User: What is the target, and where does the binder sit on it?

Target sequence: MAEIERTVITSNQAPQPLGAYSLGMSVRPGKLVYVAGQVSVDSDGKLVGKGDAAAQTRQALQNLGLVLEAAGADFSNVVEFTTYLVGRPSVQEYIKGRSEVYPEIYPNGDFPPNTLLVVAGLVNEDFLVEIKAVAALP

Starting binder sequence: SERERAYRLLLAQIAKIEDEEDREDVTEHLNEMAADPNNAQMNRAVAVLAEITDEEDASYFAKEMVMFLLAQVRRIKAARRQ

Computed backbone of the complex, before any changes:
């Protein structure tokens, strides 16, 4: 059976990235895992980090990790993030929170592509961060 | 200048890399970027960081830029060994 490869895409002609994301990622998967957008609630369903998008980012990524684990995956299997933030100030706080987590989950810097959006709101007024992921397994 | 500020912010984050060889490799790469006034990645770093006047906030962006540069340098180094 052929191995499944996950390859970071680079280009001399596309705009050069400079941040914790890749231009793209190609994969030949056996199975795809679609992870619902994760928000900042703990195992008891209580909000973590009210008014604090950095804390909410850390909790959302932790929740993503738990869902990935349940599917037999981890962050090294993620091929795409989509990130929804409420309010312009949340962008800098998201970067802060992400910078505290990414070294642990991407120690070699193979960051998935990421779409980062500032939106008018999430399902509850206290949620500032929602992170959706797609992962690939053999 | 904005370019000097960007360089200092990036260098400060490179200093935090634990592995000495990685620190040296990324420093060399940054210096090559900085020496070329038309370097697209350096010009992008300058443009992004110039929009962020708060030094702590700028340092988080610089940290992520250095994480990217480290991955880039590691890929180049791995390719040269083949």
């Amino acid at each position: 059976m052929a191995e499944i490869e996950r390859t970071v895409i680079t280009s001399n002609q596309a705009p050069q990235p400079l941040g914790a994301y890749s231009l793209g990622m190609s994969v030949r998967p056996g199975k795809l895992v679609y992870v619902a957008g994760q928000v900042s609630v703990d195992s008891d369903g209580k909000l973590v980090g009210k008014g604090d998008a950095a804390a909410q980012t850390r909790q959302a990524l932790q929740n993503l990790g738990l869902v990935l684990e349940a599917a037999g995956a981890d962050f090294s299997n993620v091929v795409e993030f989509t990130t929804y933030l409420v309010g312009r100030p949340s962008v800098q706080e998201y970067i802060k929170g992400r910078s505290e987590v990414y070294p642990e989950i991407y120690p070699n810097g193979d960051f998935p592509p990421n779409t980062l959006l500032v939106v008018a709101g999430l399902v509850n007024e206290d949620f500032l961060v929602e992170i959706k992921a797609v992962a690939a397994l053999p | 200048s904005e370019r000097e500020r960007a360089y200092r912010l990036l260098l400060a984050q490179i200093a935090k890399i634990e592995d000495e060889e990685d620190r040296e490799d990324v420093t060399e790469h940054l210096n090559e970027m900085a020496a070329d006034p038309n370097n697209a990645q350096m010009n992008r770093a300058v443009a992004v960081l110039a929009e962020i006047t708060d030094e702590e906030d700028a340092s988080y962006f610089a940290k992520e830029m250095v994480m990217f540069l480290l991955a880039q340098v590691r890929r180049i180094k791995a390719a040269r060994r083949q």

Expert: The target is a RidA family protein. Its site combines a loop around Pro15 to Ser22, a helical stretch from Gln92 to Pro103, and a loop from Pro107 to Phe111. The 82-residue minibinder faces it mainly with helices 3 and 4. All structures and binding effects here are inferred by computation, not observed.

User: What does the binder substitution Phe61→Gln do in helix 4?

Expert: It gives a predicted gain and becomes the working design. Phenylalanine rests against target Gln92 and Ile95, whereas glutamine only grazes them and Leu18. Binder Ile52 now reaches target Gln92, while binder Gln41 leaves target Gln16. Removing the ring may let the binder settle differently against the target helix.

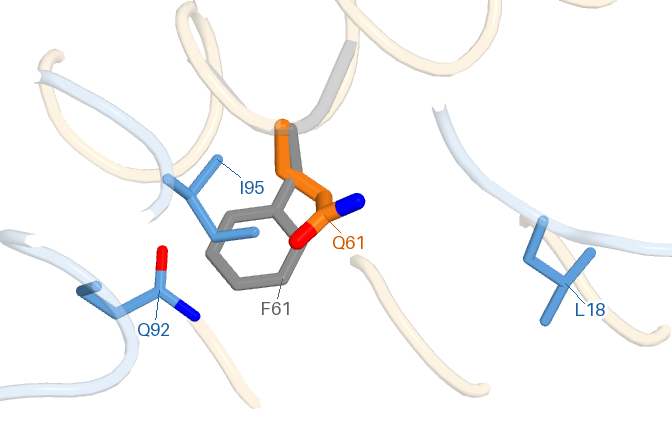
Phe61→Gln near target Leu18, Gln92 and Ile95, with the old side chain gray, the new one orange and target residues blue. These views use one predicted model apiece and draw its polar contacts as dashes; some don't hold up in repeat predictions, and the text doesn't count them.

User: And Met67→Ile, further along that helix?

Expert: Computed binding goes down, so methionine stays. Isoleucine keeps the contacts with target Pro103 and Phe111 and adds Ser99, but binder Lys63 loses its hydrogen bond to that serine's backbone, and binder Ile52 leaves target Gln92. A branched side chain may fit less easily than flexible methionine.

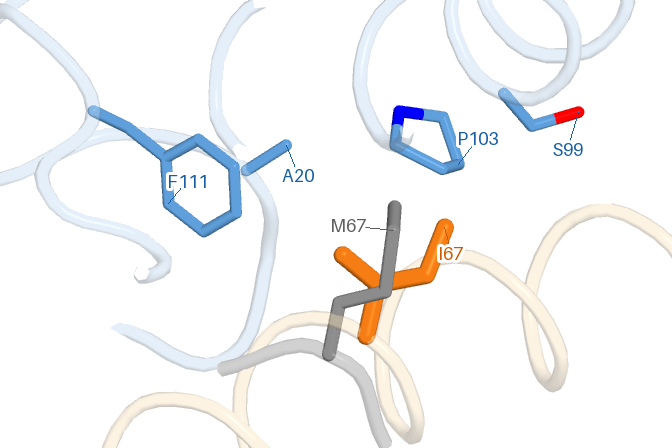
Met67→Ile with target Ala20, Ser99, Pro103 and Phe111.

User: What about Ile52→Val, in the binder loop before helix 4?

Expert: Predicted binding is about the same, and Ile52 is kept. Both side chains lie against target Gln92, so the extra carbon seems dispensable. New contacts from binder Gln41 to target Gln16 and binder Gln61 to target Ile95 bring no clear benefit.

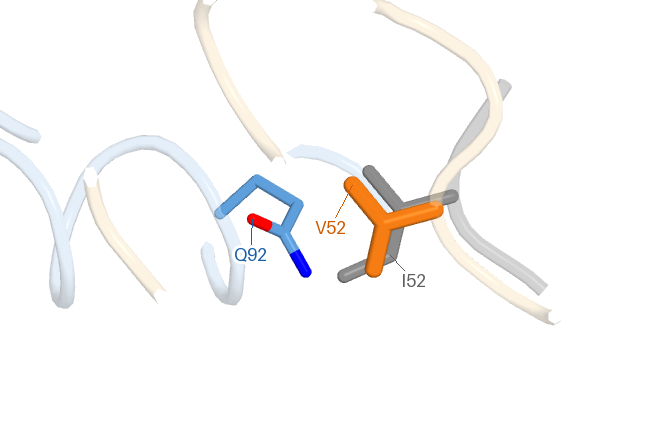
Ile52→Val beside target Gln92.

User: How does Glu64→Tyr fare in helix 4?

Expert: It is a large predicted loss and is dropped. Glutamate forms a salt bridge with target Arg98, hydrogen-bonds to the Ala20 backbone and nestles against Ala20 and Ile95. The tyrosine variant cannot be placed reliably, but a bulky, neutral ring would give up the charge pairing and might crowd the site.

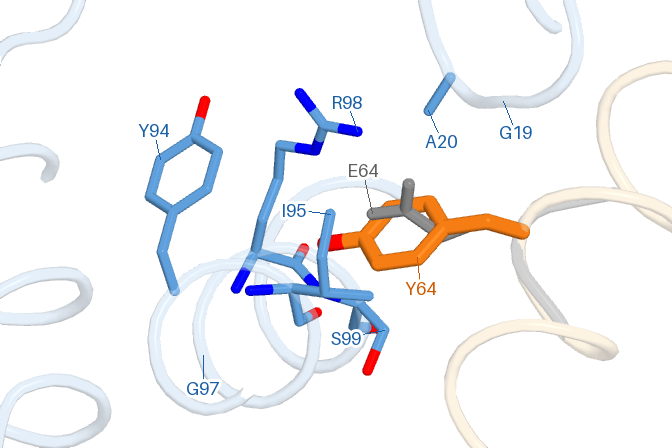
Glu64→Tyr, laid onto the earlier design's pose, near target Ala20, Ile95 and Arg98.

User: What happens with Arg74→Asp, toward the end of helix 4?

Expert: This is expected to hurt, so arginine remains. It only brushes target Pro107 and Asn108, and aspartate finds no lasting partner. Binder Arg44 gains a hydrogen bond to target Tyr21 and binder Glu64 meets target Ser99, without making up the loss. Negative charge may be unwelcome near the loop carrying target Asp110.

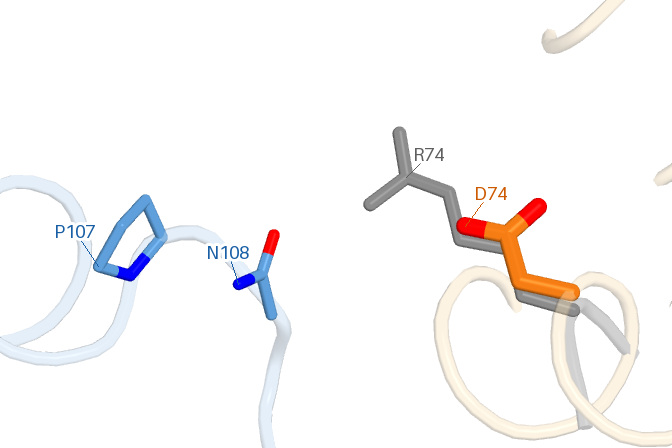
Arg74→Asp near target Pro107 and Asn108.

User: And Met67→Asp?

Expert: The round ends in a predicted loss, leaving Met67 in place. Methionine lies against target Pro103 and Phe111, while the aspartate variant's position is uncertain. A short, charged side chain probably suits that nonpolar patch poorly.

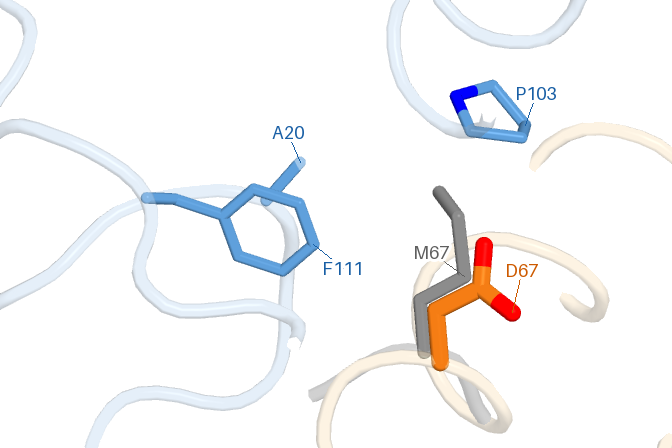
Met67→Asp with target Ala20, Pro103 and Phe111.

User: What does Ala71→Glu do in helix 4?

Expert: It lowers computed binding and is not kept. Alanine's methyl group sits against target Gly109. There is no dependable model of the glutamate complex, though so close an approach to the target backbone plausibly leaves little room, and nearby target Asp110 could repel the charge.

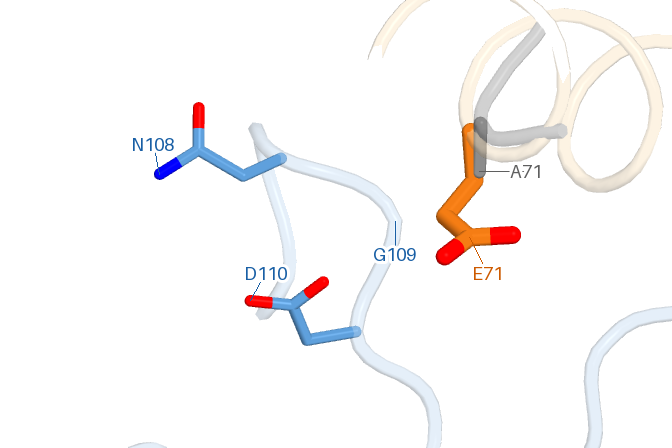
Ala71→Glu beside target Asn108, Gly109 and Asp110.

User: How about Glu64→Val?

Expert: Computed binding falls sharply, and glutamate stays. How this variant would sit is unclear, but valine's side chain can supply neither the salt bridge to target Arg98 nor the hydrogen bond to Ala20. Nonpolar surface near target Ile95 is apparently no replacement.

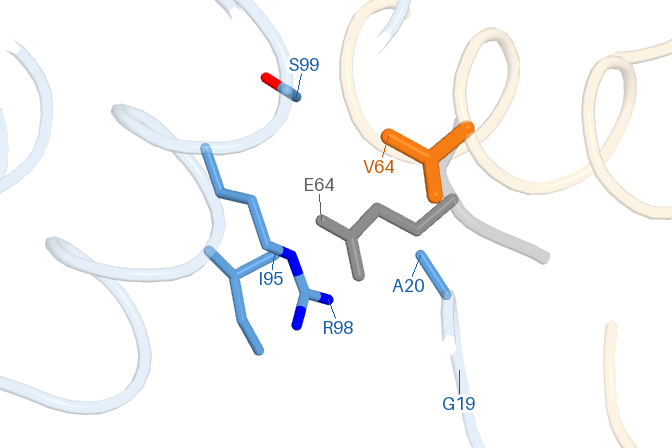
Glu64→Val among target Gly19, Ala20, Ile95, Arg98 and Ser99.

User: What comes of Arg44→Ile, in helix 3?

Expert: A predicted loss, so the working design keeps arginine. Arginine here just skims target Leu18, and isoleucine skims Leu18 and Gln16. These faint contacts do not explain the result.

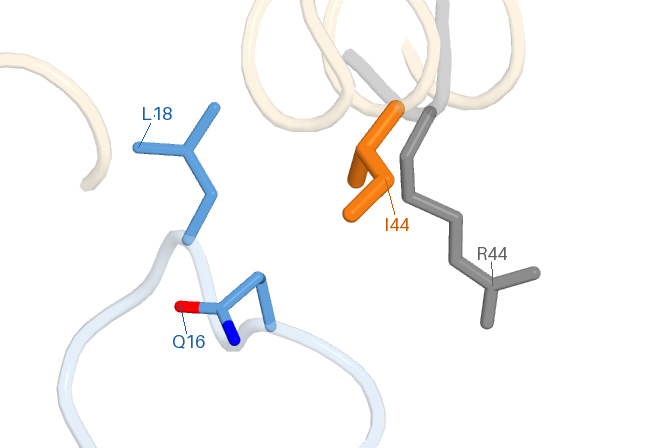
Arg44→Ile near target Gln16 and Leu18.

User: And Phe68→Asn, in helix 4?

Expert: Computed binding hardly moves, and Phe68 is retained. The ring covers target Pro17 and Gly19; asparagine still touches Pro17 and hydrogen-bonds to the Gly19 backbone. Binder Glu56 also gains a salt bridge to target Lys96, and binder Glu64 meets target Gly19. These additions may offset the lost ring.

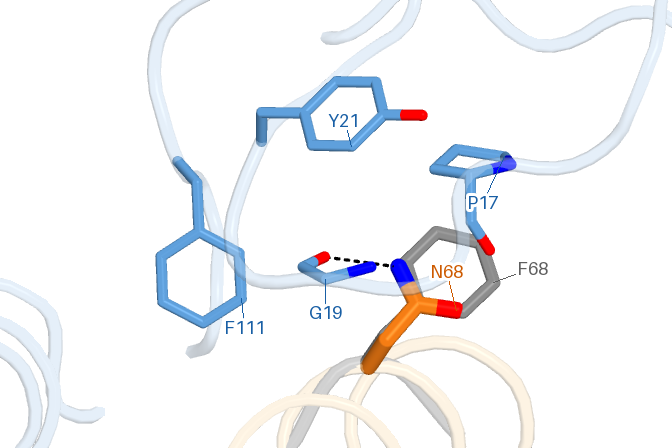
Phe68→Asn with target Pro17, Gly19, Tyr21 and Phe111.

User: What about Ala45→Tyr, in helix 3?

Expert: It is expected to help, and joins Gln61 in the working design. Alanine scarcely reaches target Leu18, whereas tyrosine lies against it and hydrogen-bonds to the Pro17 backbone. The larger side chain seems to bridge a gap to this loop. Elsewhere, binder Gln41 meets target Gln16, binder Glu56 pairs with target Lys96, and binder Gln61 hydrogen-bonds to the backbone of target Leu18.

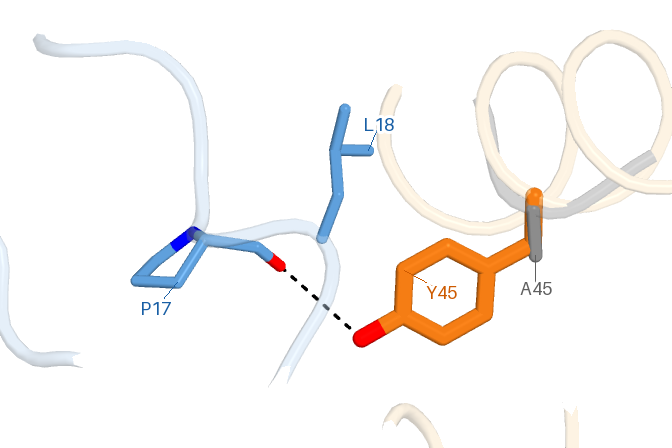
Ala45→Tyr beside target Pro17 and Leu18.

User: How does Phe68→Val fare?

Expert: Computed binding drops, so phenylalanine stays. In this working design the ring rests on target Pro17. Valine touches both Pro17 and Gly19, and binder Arg75 gains contact with target Thr10. The contacts leave the loss unexplained, although valine offers neither a broad ring nor asparagine's hydrogen bond.

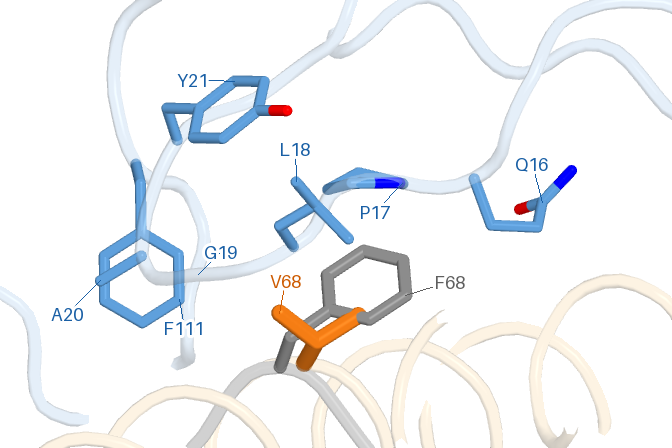
Phe68→Val with target Gln16 through Tyr21 and Phe111.

User: What does Ala71→Leu do?

Expert: It brings a large predicted loss and is set aside. Like alanine, leucine contacts target Gly109, but binder Met67 comes away from target Pro103. The extra bulk may wedge this part of the helix off the target.

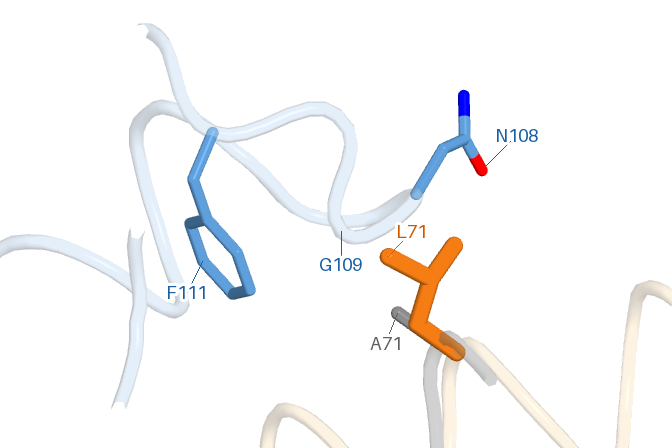
Ala71→Leu near target Asn108, Gly109 and Phe111.

User: And Ala71→Gly?

Expert: This is expected to hurt badly too, so alanine remains. Its snug contact with target Gly109 gives way to a light touch on Asn108 and Gly109, and binder Tyr45 loses its hydrogen bond to target Pro17. Glycine probably leaves a gap and may also loosen the helix.

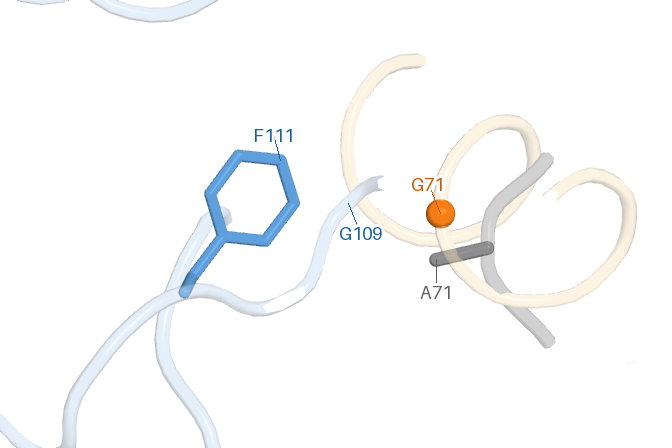
Ala71→Gly beside target Gly109 and Phe111.

User: What happens with Glu64→Met?

Expert: Computed binding goes far down, and the substitution is discarded. No trustworthy arrangement of the complex emerges. Methionine roughly matches glutamate's reach but lacks the carboxylate that engages target Arg98 and the Ala20 backbone, which suggests that size alone is not enough.

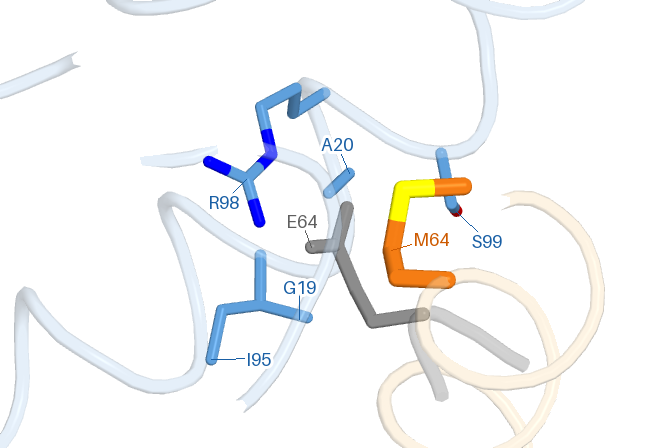
Glu64→Met among target Gly19, Ala20, Ile95, Arg98 and Ser99.

User: How about Gln72→His, in helix 4?

Expert: The prediction is essentially unchanged, and Gln72 stays. Glutamine only grazes target Gln16, and histidine has no consistent partner, as might be expected at the interface's rim. Binder Tyr45 loses its hydrogen bond to target Pro17 at no evident cost, so that bond may not be tyrosine's main contribution.

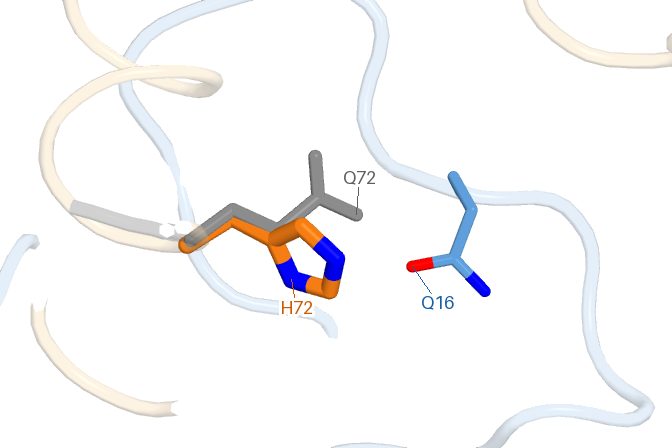
Gln72→His near target Gln16.

User: And Arg44→Asn?

Expert: Computed binding holds about level, and arginine is carried forward. It leans on target Leu18, which asparagine hardly reaches, so that contact seems to matter little. Given the predicted loss with isoleucine in an earlier working design, this position may prefer a polar side chain.

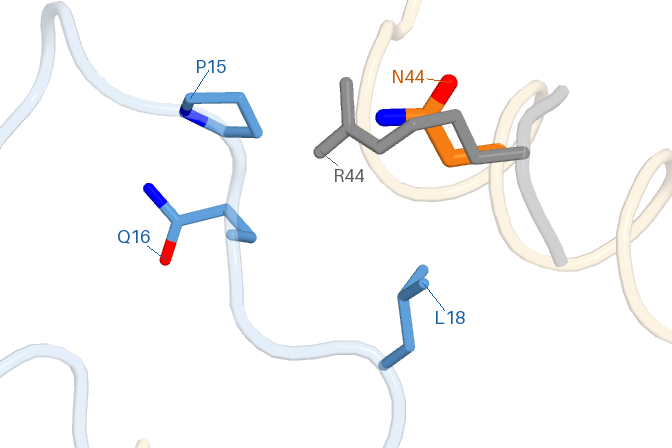
Arg44→Asn with target Pro15, Gln16 and Leu18.

User: What does Glu64→Asp do?

Expert: Computed binding goes up, and aspartate enters the working design. It preserves the salt bridge to target Arg98, the hydrogen bond to the Ala20 backbone and the contact with Ile95, while fitting closely against Gly19 and Ala20. Binder Phe68 also reaches target Gly19, though binder Gln61 loses its hydrogen bond to target Leu18. The same charge on a shorter side chain may let the helix sit nearer the loop.

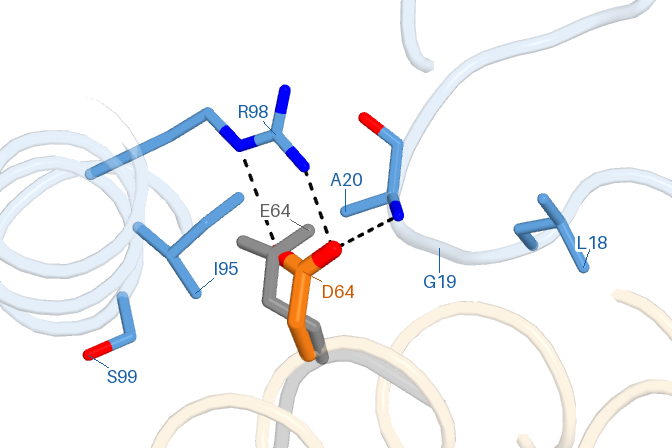
Glu64→Asp among target Leu18, Gly19, Ala20, Ile95, Arg98 and Ser99.

User: Which design comes out best overall?

Expert: The one combining Phe61→Gln, Ala45→Tyr and Glu64→Asp. It shows a large predicted gain over the start, and its interface is modelled with confidence.

Its sequence: SERERAYRLLLAQIAKIEDEEDREDVTEHLNEMAADPNNAQMNRYVAVLAEITDEEDASYQAKDMVMFLLAQVRRIKAARRQ

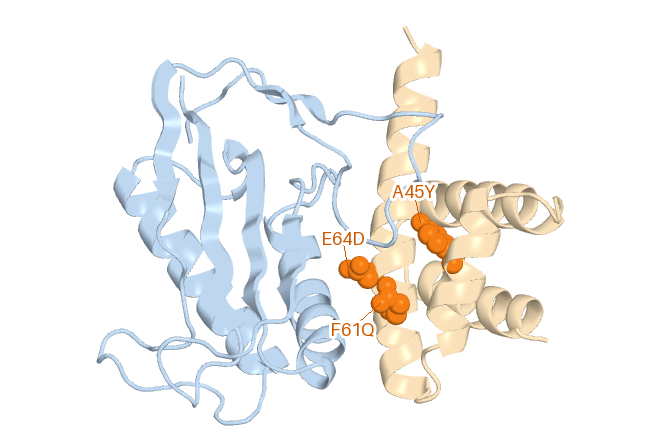
The whole final complex, with the target pale blue, the binder pale orange and side chains that differ from the start as orange spheres.

User: So what does this target want from a binder?

Expert: The predictions favor an acidic side chain at binder position 64, aspartate over glutamate, to engage target Arg98 and the Ala20 backbone. They favor alanine at 71 against target Gly109, and flexible, nonpolar methionine at 67 over target Pro103 and Phe111. Tyrosine at 45, reaching target Pro17 and Leu18, is expected to help, as is glutamine in place of phenylalanine at 61.

Other binder positions allow some choice: phenylalanine or asparagine at 68, arginine or asparagine at 44, isoleucine or valine at 52, and glutamine or histidine at 72.

The predictions argue most strongly against removing the charge at 64 or placing leucine or glycine at 71. They also disfavor acidic residues at 67, 71 and 74, isoleucine at 44 or 67, and valine at 68.